# Nanobody design against a bacterial bAvd-like domain-containing protein

Target, a bacterial bAvd-like domain-containing protein: MSPRYPIFEHWYKTLDWILGAIEKYPKNARFSIASRIGSISLDAMELLIEAIYTKNRKPILDQFNMQLEKLRIFFRLSHDRRYISTVQYGYISKAIDTAGKMAGGWKKS

Starting nanobody, numbered sequentially along the chain: QVQLVESGGALVQPGGSLRLSCAASGFLSSAKLMRWYRQAPGKEREWVAGMLRVGGYTSYEDSVKGRFTISRDDARNTVYLQMNSLKPEDTAVYYCNVYQKQSYWGQGTQVTVSS

The predicted pose of the binder on its target:
């Protein structure tokens, strides 16, 4: 069963990238920052699924946007601590911004 | 702890089919995300297919869409990858991955498609 909304395909690919990246964090970060990022990223995907089955999707997409904001903060911290490279940080920042734009468009429809 | 063992890799001719299996030693029914990756010699490991437990949503890398199908059998704690219309560029070691608070990886199974 494949998603029919572009944001699903985008966030699934982004989620996969995120899980691969946090897997490589140092052991001292895995229990804290890495685990939190993984959980937030999966929660975001689940909110997109819920939005399909809810008539009033706006509050759910607002919750999705909140997860994106949390991820922006944690990836900035990850970059500051050198858990991810500048190239990785640029990639994930752009991917999160794209997801936010798609969610904004979906809220208006 | 989740232990994963892949099987089903083989040598096949182009256009052939294979079914890979990934047997999990517990917790597959509680895992949130199941994925297949592959790694060709001298290349980085790349994502191939994934399945979310919630909603049963699947996603595929563009080069395998329509040819590969990920599935699961919770009763047998097994994730599958059905691979059809195999091409030489599909030659790789295939890895199963299960995510539950962290990633768990199998040791891989070799798929070779000889032209």
């Amino acid at each position: 069963m494949s998603p029919r909304y572009p944001i699903f395909e985008h966030w699934y690919k982004t989620l996969d990238w995120i899980l691969g990246a946090i897997e490589k964090y140092p052991k001292n970060a895995r229990f804290s920052i890495a685990s939190r990022i993984g959980s937030i990223s999966l929660d975001a995907m689940e909110l997109l699924i819920e939005a399909i089955y809810t008539k009033n999707r706006k509050p759910i997409l607002d919750q999705f946007n909140m997860q994106l904001e949390k991820l922006r903060i944690f990836f900035r911290l990850s970059h500051d601590r050198r858990y991810i490279s500048t190239v990785q940080y640029g990639y994930i920042s752009k991917a999160i911004d794209t997801a936010g734009k798609m969610a904004g468009g979906w809220k208006k429809s | 702890q989740v232990q994963l063992v892949e099987s089903g890799g083989a040598l096949v001719q182009p256009g052939g089919s294979l079914r890979l299996s990934c047997a999990a030693s517990g917790f597959l029914s509680s895992a949130k995300l199941m994925r297949w990756y592959r790694q060709a010699p001298g290349k980085e490991r790349e994502w191939v297919a994934g399945m979310l437990r919630v909603g049963g949503y699947t996603s595929y890398e563009d080069s395998v869409k329509g040819r590969f199908t990920i599935s699961r059998d919770d009763a047998r704690n097994t994730v599958y990858l059905q691979m059809n219309s195999l091409k030489p560029e599909d030659t790789a070691v295939y890895y199963c991955n299960v995510y539950q608070k962290q990633s768990y990886w199998g040791q891989g199974t070799q798929v070779t498609v000889s032209s």

All structures and binding outcomes here were predicted by computer, and none was measured.

## Across the CDR loops

In step 1, Y57H in the nanobody's CDR2 was computed to be unfavorable. It replaced tyrosine with a smaller, more polar ring. Neither the starting design nor the mutant settled into a reliable position on the target, so no contact could explain the difference, and the starting design remained the parent.

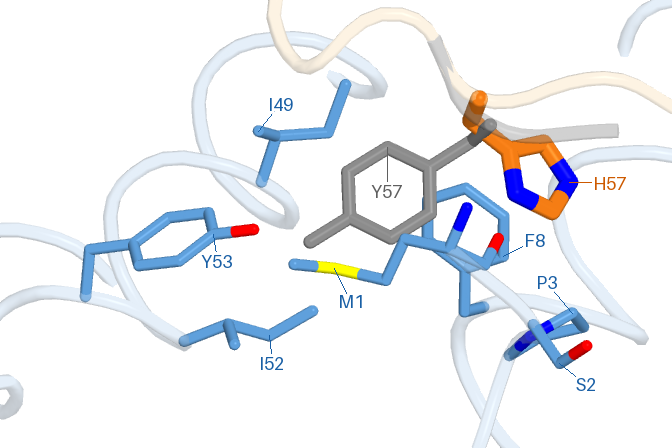
Y57H near target F8, I49 and Y53, with the old side chain in gray, the new one in orange and target residues in blue. These views use one predicted model apiece and draw its polar contacts as dashes; the text follows the consensus of the predictions, so the two can differ.

Step 2, Y99L in CDR3, gave weaker predicted binding. Leucine kept the position hydrophobic while giving up the ring and hydroxyl, but the binding mode was still too uncertain to show why that mattered.

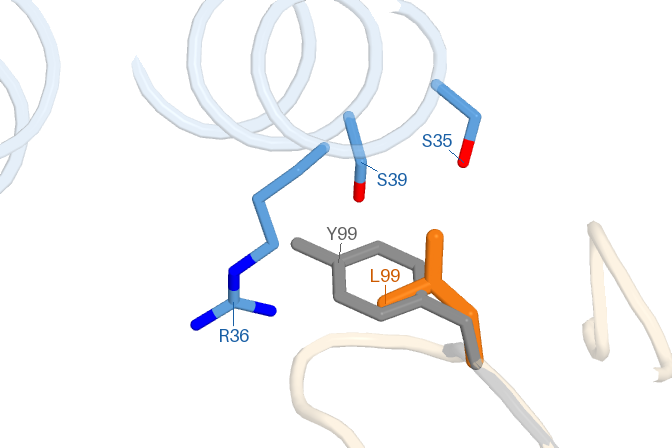
Y99L with target S35, R36 and S39, the old binder laid onto the new pose.

R35Y in CDR1, step 3, was a predicted loss. It exchanged a positive charge for a neutral aromatic side chain, again without a dependable placement from which to read contacts.

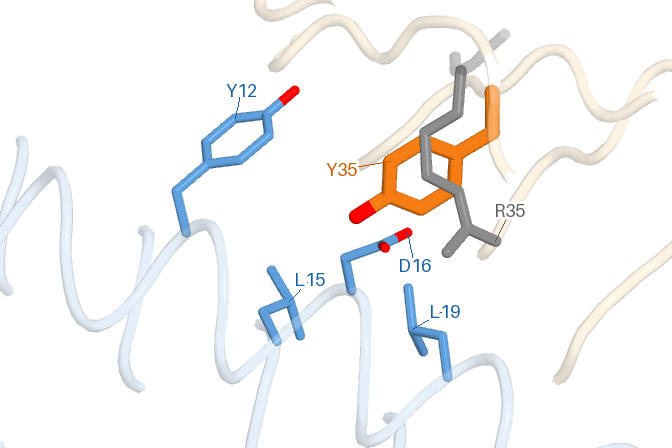
R35Y with target Y12, L15, D16 and L19.

With T58W in step 4, the nanobody was less likely to bind, by the model. Adding a bulky indole to CDR2 left the complex as poorly defined as before.

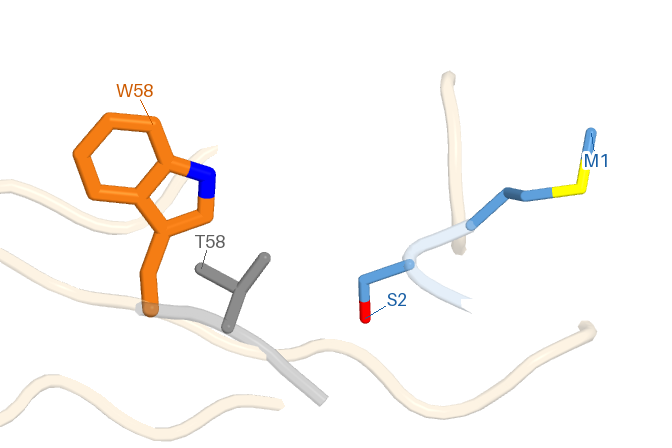
T58W with target M1 and S2.

Step 5 combined K32S+K101R and was computed to be unfavorable. CDR1 lost a positive charge while CDR3 exchanged one basic residue for another. The docking stayed uncertain and neither mutation could be blamed alone, so the starting design was still the parent.

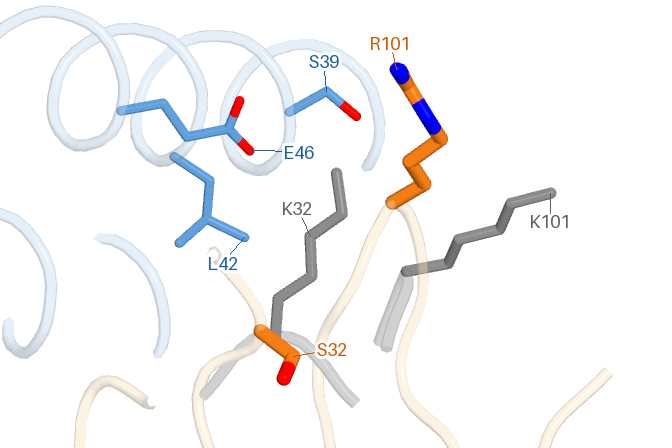
K32S+K101R, with target S39, L42 and E46.

## CDR2 and CDR3

In step 6, L52F in CDR2 gave stronger predicted binding and became the parent. The nanobody now took up a well-defined position, with F52 resting against target Y12, L15, M45 and I49. These residues formed a largely hydrophobic patch on the target's helices, and the broad phenyl ring probably covered it more fully than leucine could.

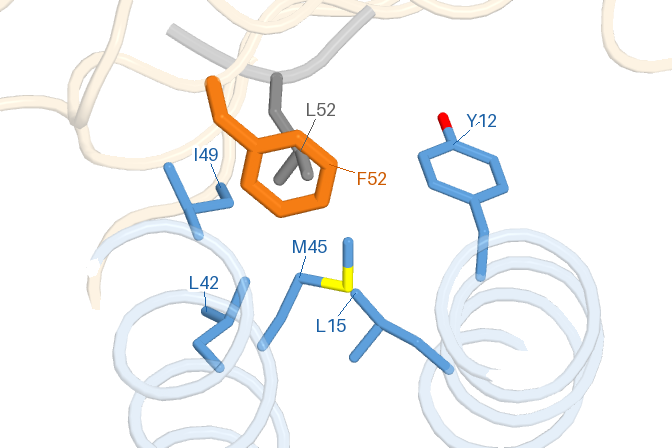
L52F with target Y12, L15, L42, M45 and I49.

G55R+Q102F, step 7, brought a large predicted gain, and both mutations were carried forward. In CDR2, G55 had only grazed target I49, whereas R55 lay against target I49 and Y53 and formed a salt bridge with target E50. Arginine plausibly suited this spot because its long stem could pack while its charged tip reached the acid. In CDR3, the faint contact of Q102 with target F31 became proper packing by F102. Binder V54 also gained contact with target E50. The gain belonged to the pair, since neither mutation was tried alone.

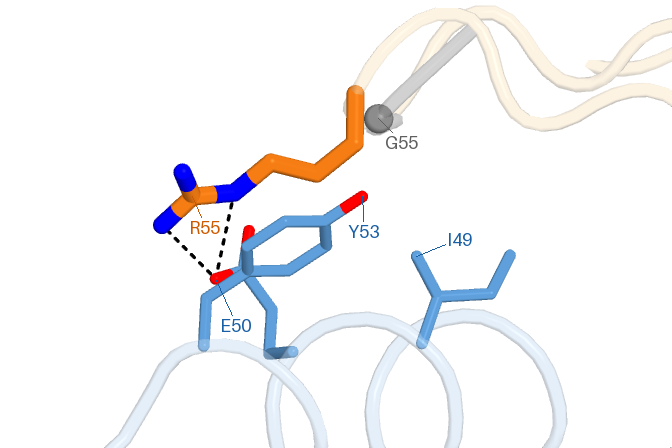
G55R with target I49, E50 and Y53.

Step 8, V54G+S103T, made predicted binding much weaker, and the parent was kept. The complex lost its well-defined arrangement altogether. In the parent, V54 of CDR2 had packed against target E46, I49 and E50, while S103 of CDR3 had only brushed target E23. Removing the valine side chain and loosening the loop with glycine seemed the likelier cause, although a contribution from S103T could not be excluded.

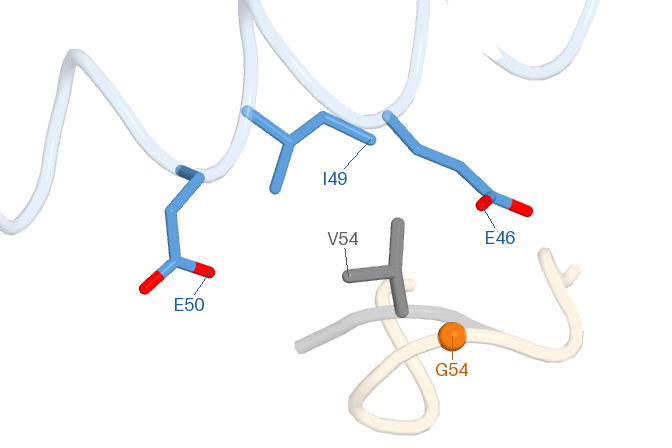
V54G with target E46, I49 and E50.

K101L in step 9 left predicted binding essentially unchanged and was not adopted. Lysine and leucine each made only marginal contact with target S35, suggesting that the interface depended little on the charge of this CDR3 side chain.

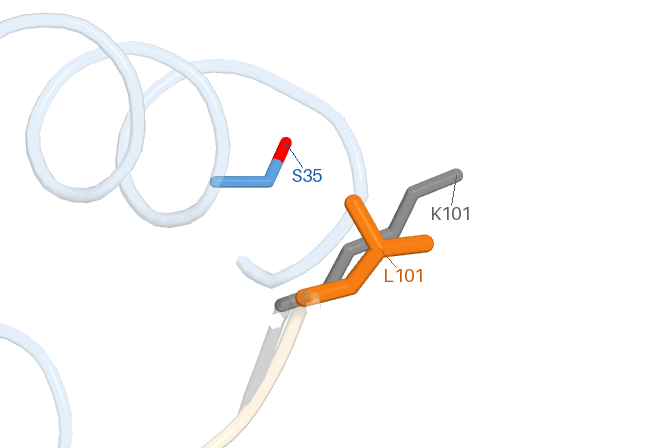
K101L with target S35.

## CDR1 and the neighboring loops

After K32R in step 10, the nanobody was more likely to bind, by the model, and this design became the parent. K32 in CDR1 had formed a salt bridge with target D43. R32 kept it, added a salt bridge to target E46, hydrogen bonded to target S39 and packed against target L42. The wide guanidinium group can donate hydrogen bonds in several directions, which probably let it engage both acids where lysine had engaged only D43.

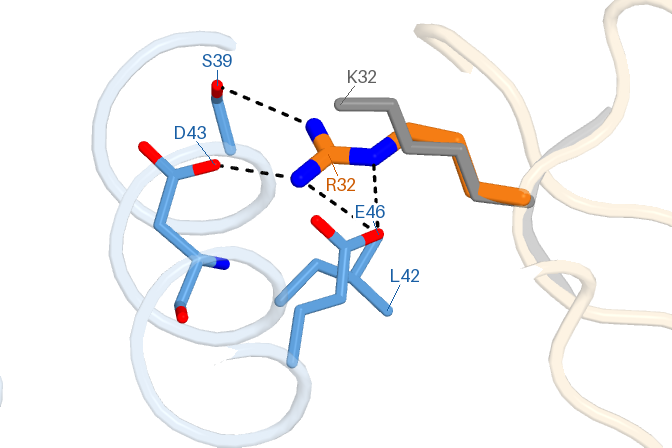
K32R with target S39, L42, D43 and E46.

Step 11, the reversion F52L, was a predicted loss, so F52 stayed. In the parent, the ring touched target Y12, L15, L42, M45 and I49, but leucine reached only M45 and I49. This agreed with step 6 and suggested that hydrophobicity alone was insufficient: the side chain also had to span the patch.

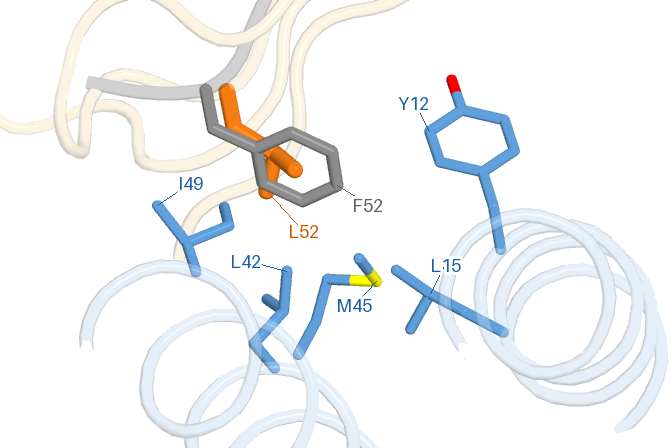
F52L with target Y12, L15, L42, M45 and I49.

Q100V in CDR3, step 12, was computed to be about neutral and was set aside. Neither glutamine nor valine made a persistent contact with the target, consistent with a side chain lying outside the interface.

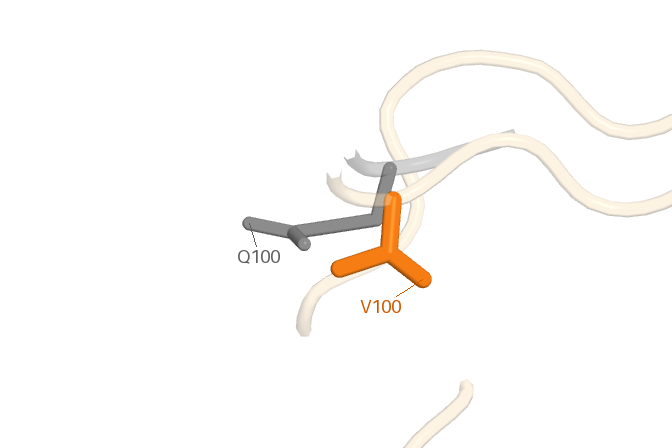
Q100V, with no target residue close enough to be drawn.

In step 13, R32N produced a large predicted loss, and R32 was retained. Asparagine still packed against target L42 and could hydrogen bond to target E46, but the salt bridges to D43 and E46 disappeared, as did the hydrogen bond to target S39. A short, neutral amide appeared to be a poor substitute for a long, positive side chain at this acidic site.

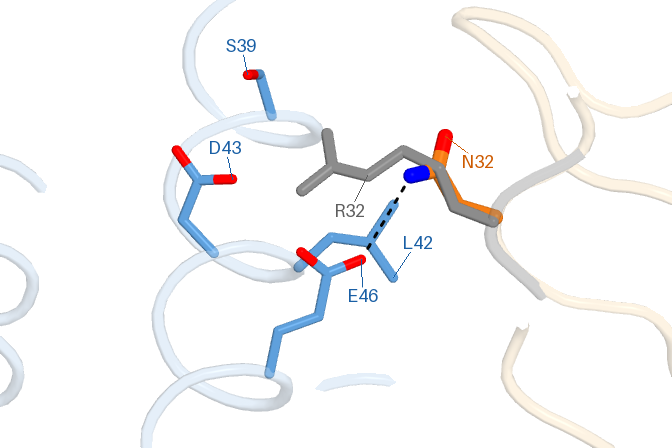
R32N with target S39, L42, D43 and E46.

With F102I in step 14, predicted binding was about the same, and the parent stood. F102 had packed against target R30 and F31, while isoleucine kept only F31. Elsewhere, binder K101 gained a backbone hydrogen bond to target S35, and framework W105 gained packing against target E23. Those contacts may have offset the loss, or contact with F31 may simply have been enough.

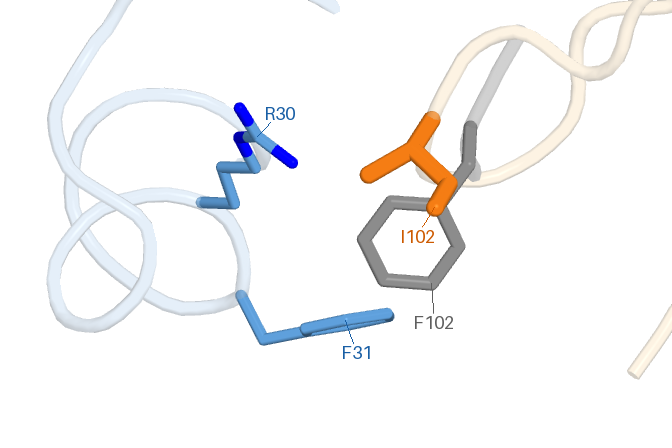
F102I with target R30 and F31.

## The tyrosines of CDR2 and CDR3

Y99E, step 15, was computed to be unfavorable and was dropped. Y99 in CDR3 had packed against target L19 and L42. Glutamate kept only L19, and binder F52 also lost its contact with target L42. A carboxylate was probably ill suited to this leucine surface, and the tyrosine ring may also have helped to seat the neighboring parts of the interface.

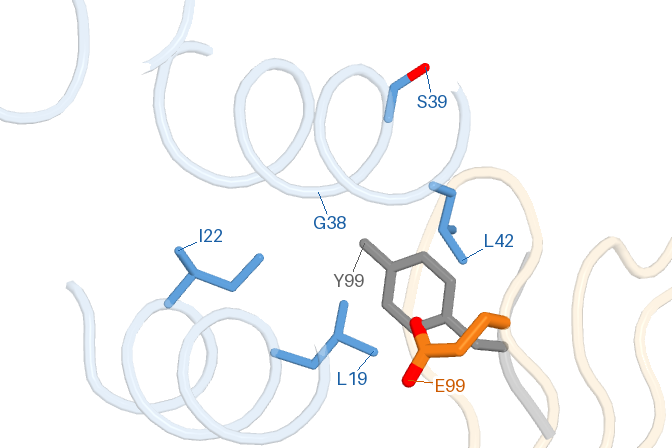
Y99E with target L19, I22 and L42.

In step 16, Y57M+Y99L gave weaker predicted binding, so the parent was kept. Y57 in CDR2 had packed against target S2, F8 and I49; methionine kept F8 and I49 but traded S2 for target I52. L99 still touched target L19 and L42, yet binder F52 again lost L42. With so much packing preserved, the contacts explained the result only partly, and the two mutations could not be separated. Steps 1 and 2 had also favored tyrosine at each position, though without a reliable binding mode.

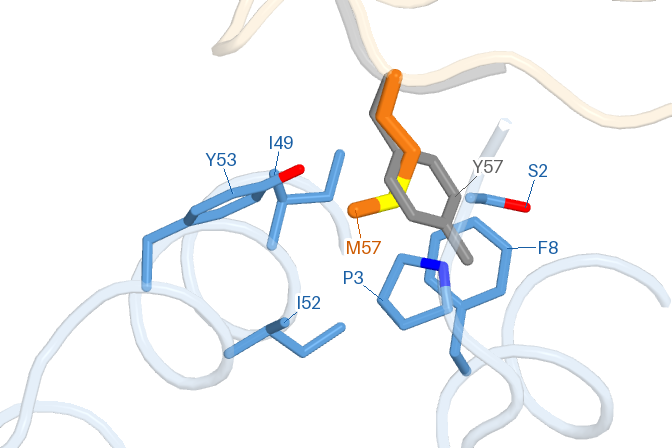
Y57M with target S2, F8, I49 and I52.

## The assembled interface

The best design came from step 10 and carried K32R+L52F+G55R+Q102F. Its predicted binding was much stronger than that of the starting nanobody, and its interface was modelled with confidence.

Final nanobody: QVQLVESGGALVQPGGSLRLSCAASGFLSSARLMRWYRQAPGKEREWVAGMFRVRGYTSYEDSVKGRFTISRDDARNTVYLQMNSLKPEDTAVYYCNVYQKFSYWGQGTQVTVSS

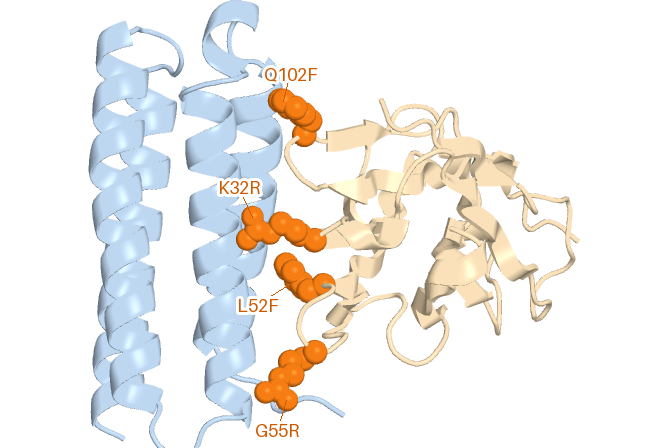
The whole final complex, with the target in pale blue, the binder in pale orange and side chains that differ from the start as orange spheres.

## What the predictions favored

The predictions favored hydrophobic packing on the target's helices, bordered by positive side chains facing its acids. The clearest requirements were a large hydrophobic ring at binder position 52, covering target Y12, L15, L42, M45 and I49, and arginine at position 32, reaching target S39, D43 and E46. Leucine at 52 and asparagine at 32 were substitutions to avoid, and lysine at 32 also fell short of arginine.

Around this core, the model preferred keeping binder Y99 on target L19 and L42, where an acid was unfavorable, and Y57 on target F8 and I49. Binder V54 and R55 covered the region around target I49 and E50, and glycine looked unwise at either position, although that evidence came from paired mutations. Position 102 accepted either phenylalanine or isoleucine against target F31, while positions 100 and 101 tolerated the substitutions tried.

Several original binder residues completed the modelled interface, with their individual contributions untested in this binding mode. L33 packed against target L42, and R35 formed a salt bridge with target D16. From the framework, Y37 hydrogen bonded to target D16, W47 to target Y12 and W105 to target E23, while K65 sat close to the like charge of target R4. Overall, the predictions favored preserving these polar partners, keeping aromatic rings on the hydrophobic surface, and meeting target D43, E46 and E50 with arginines.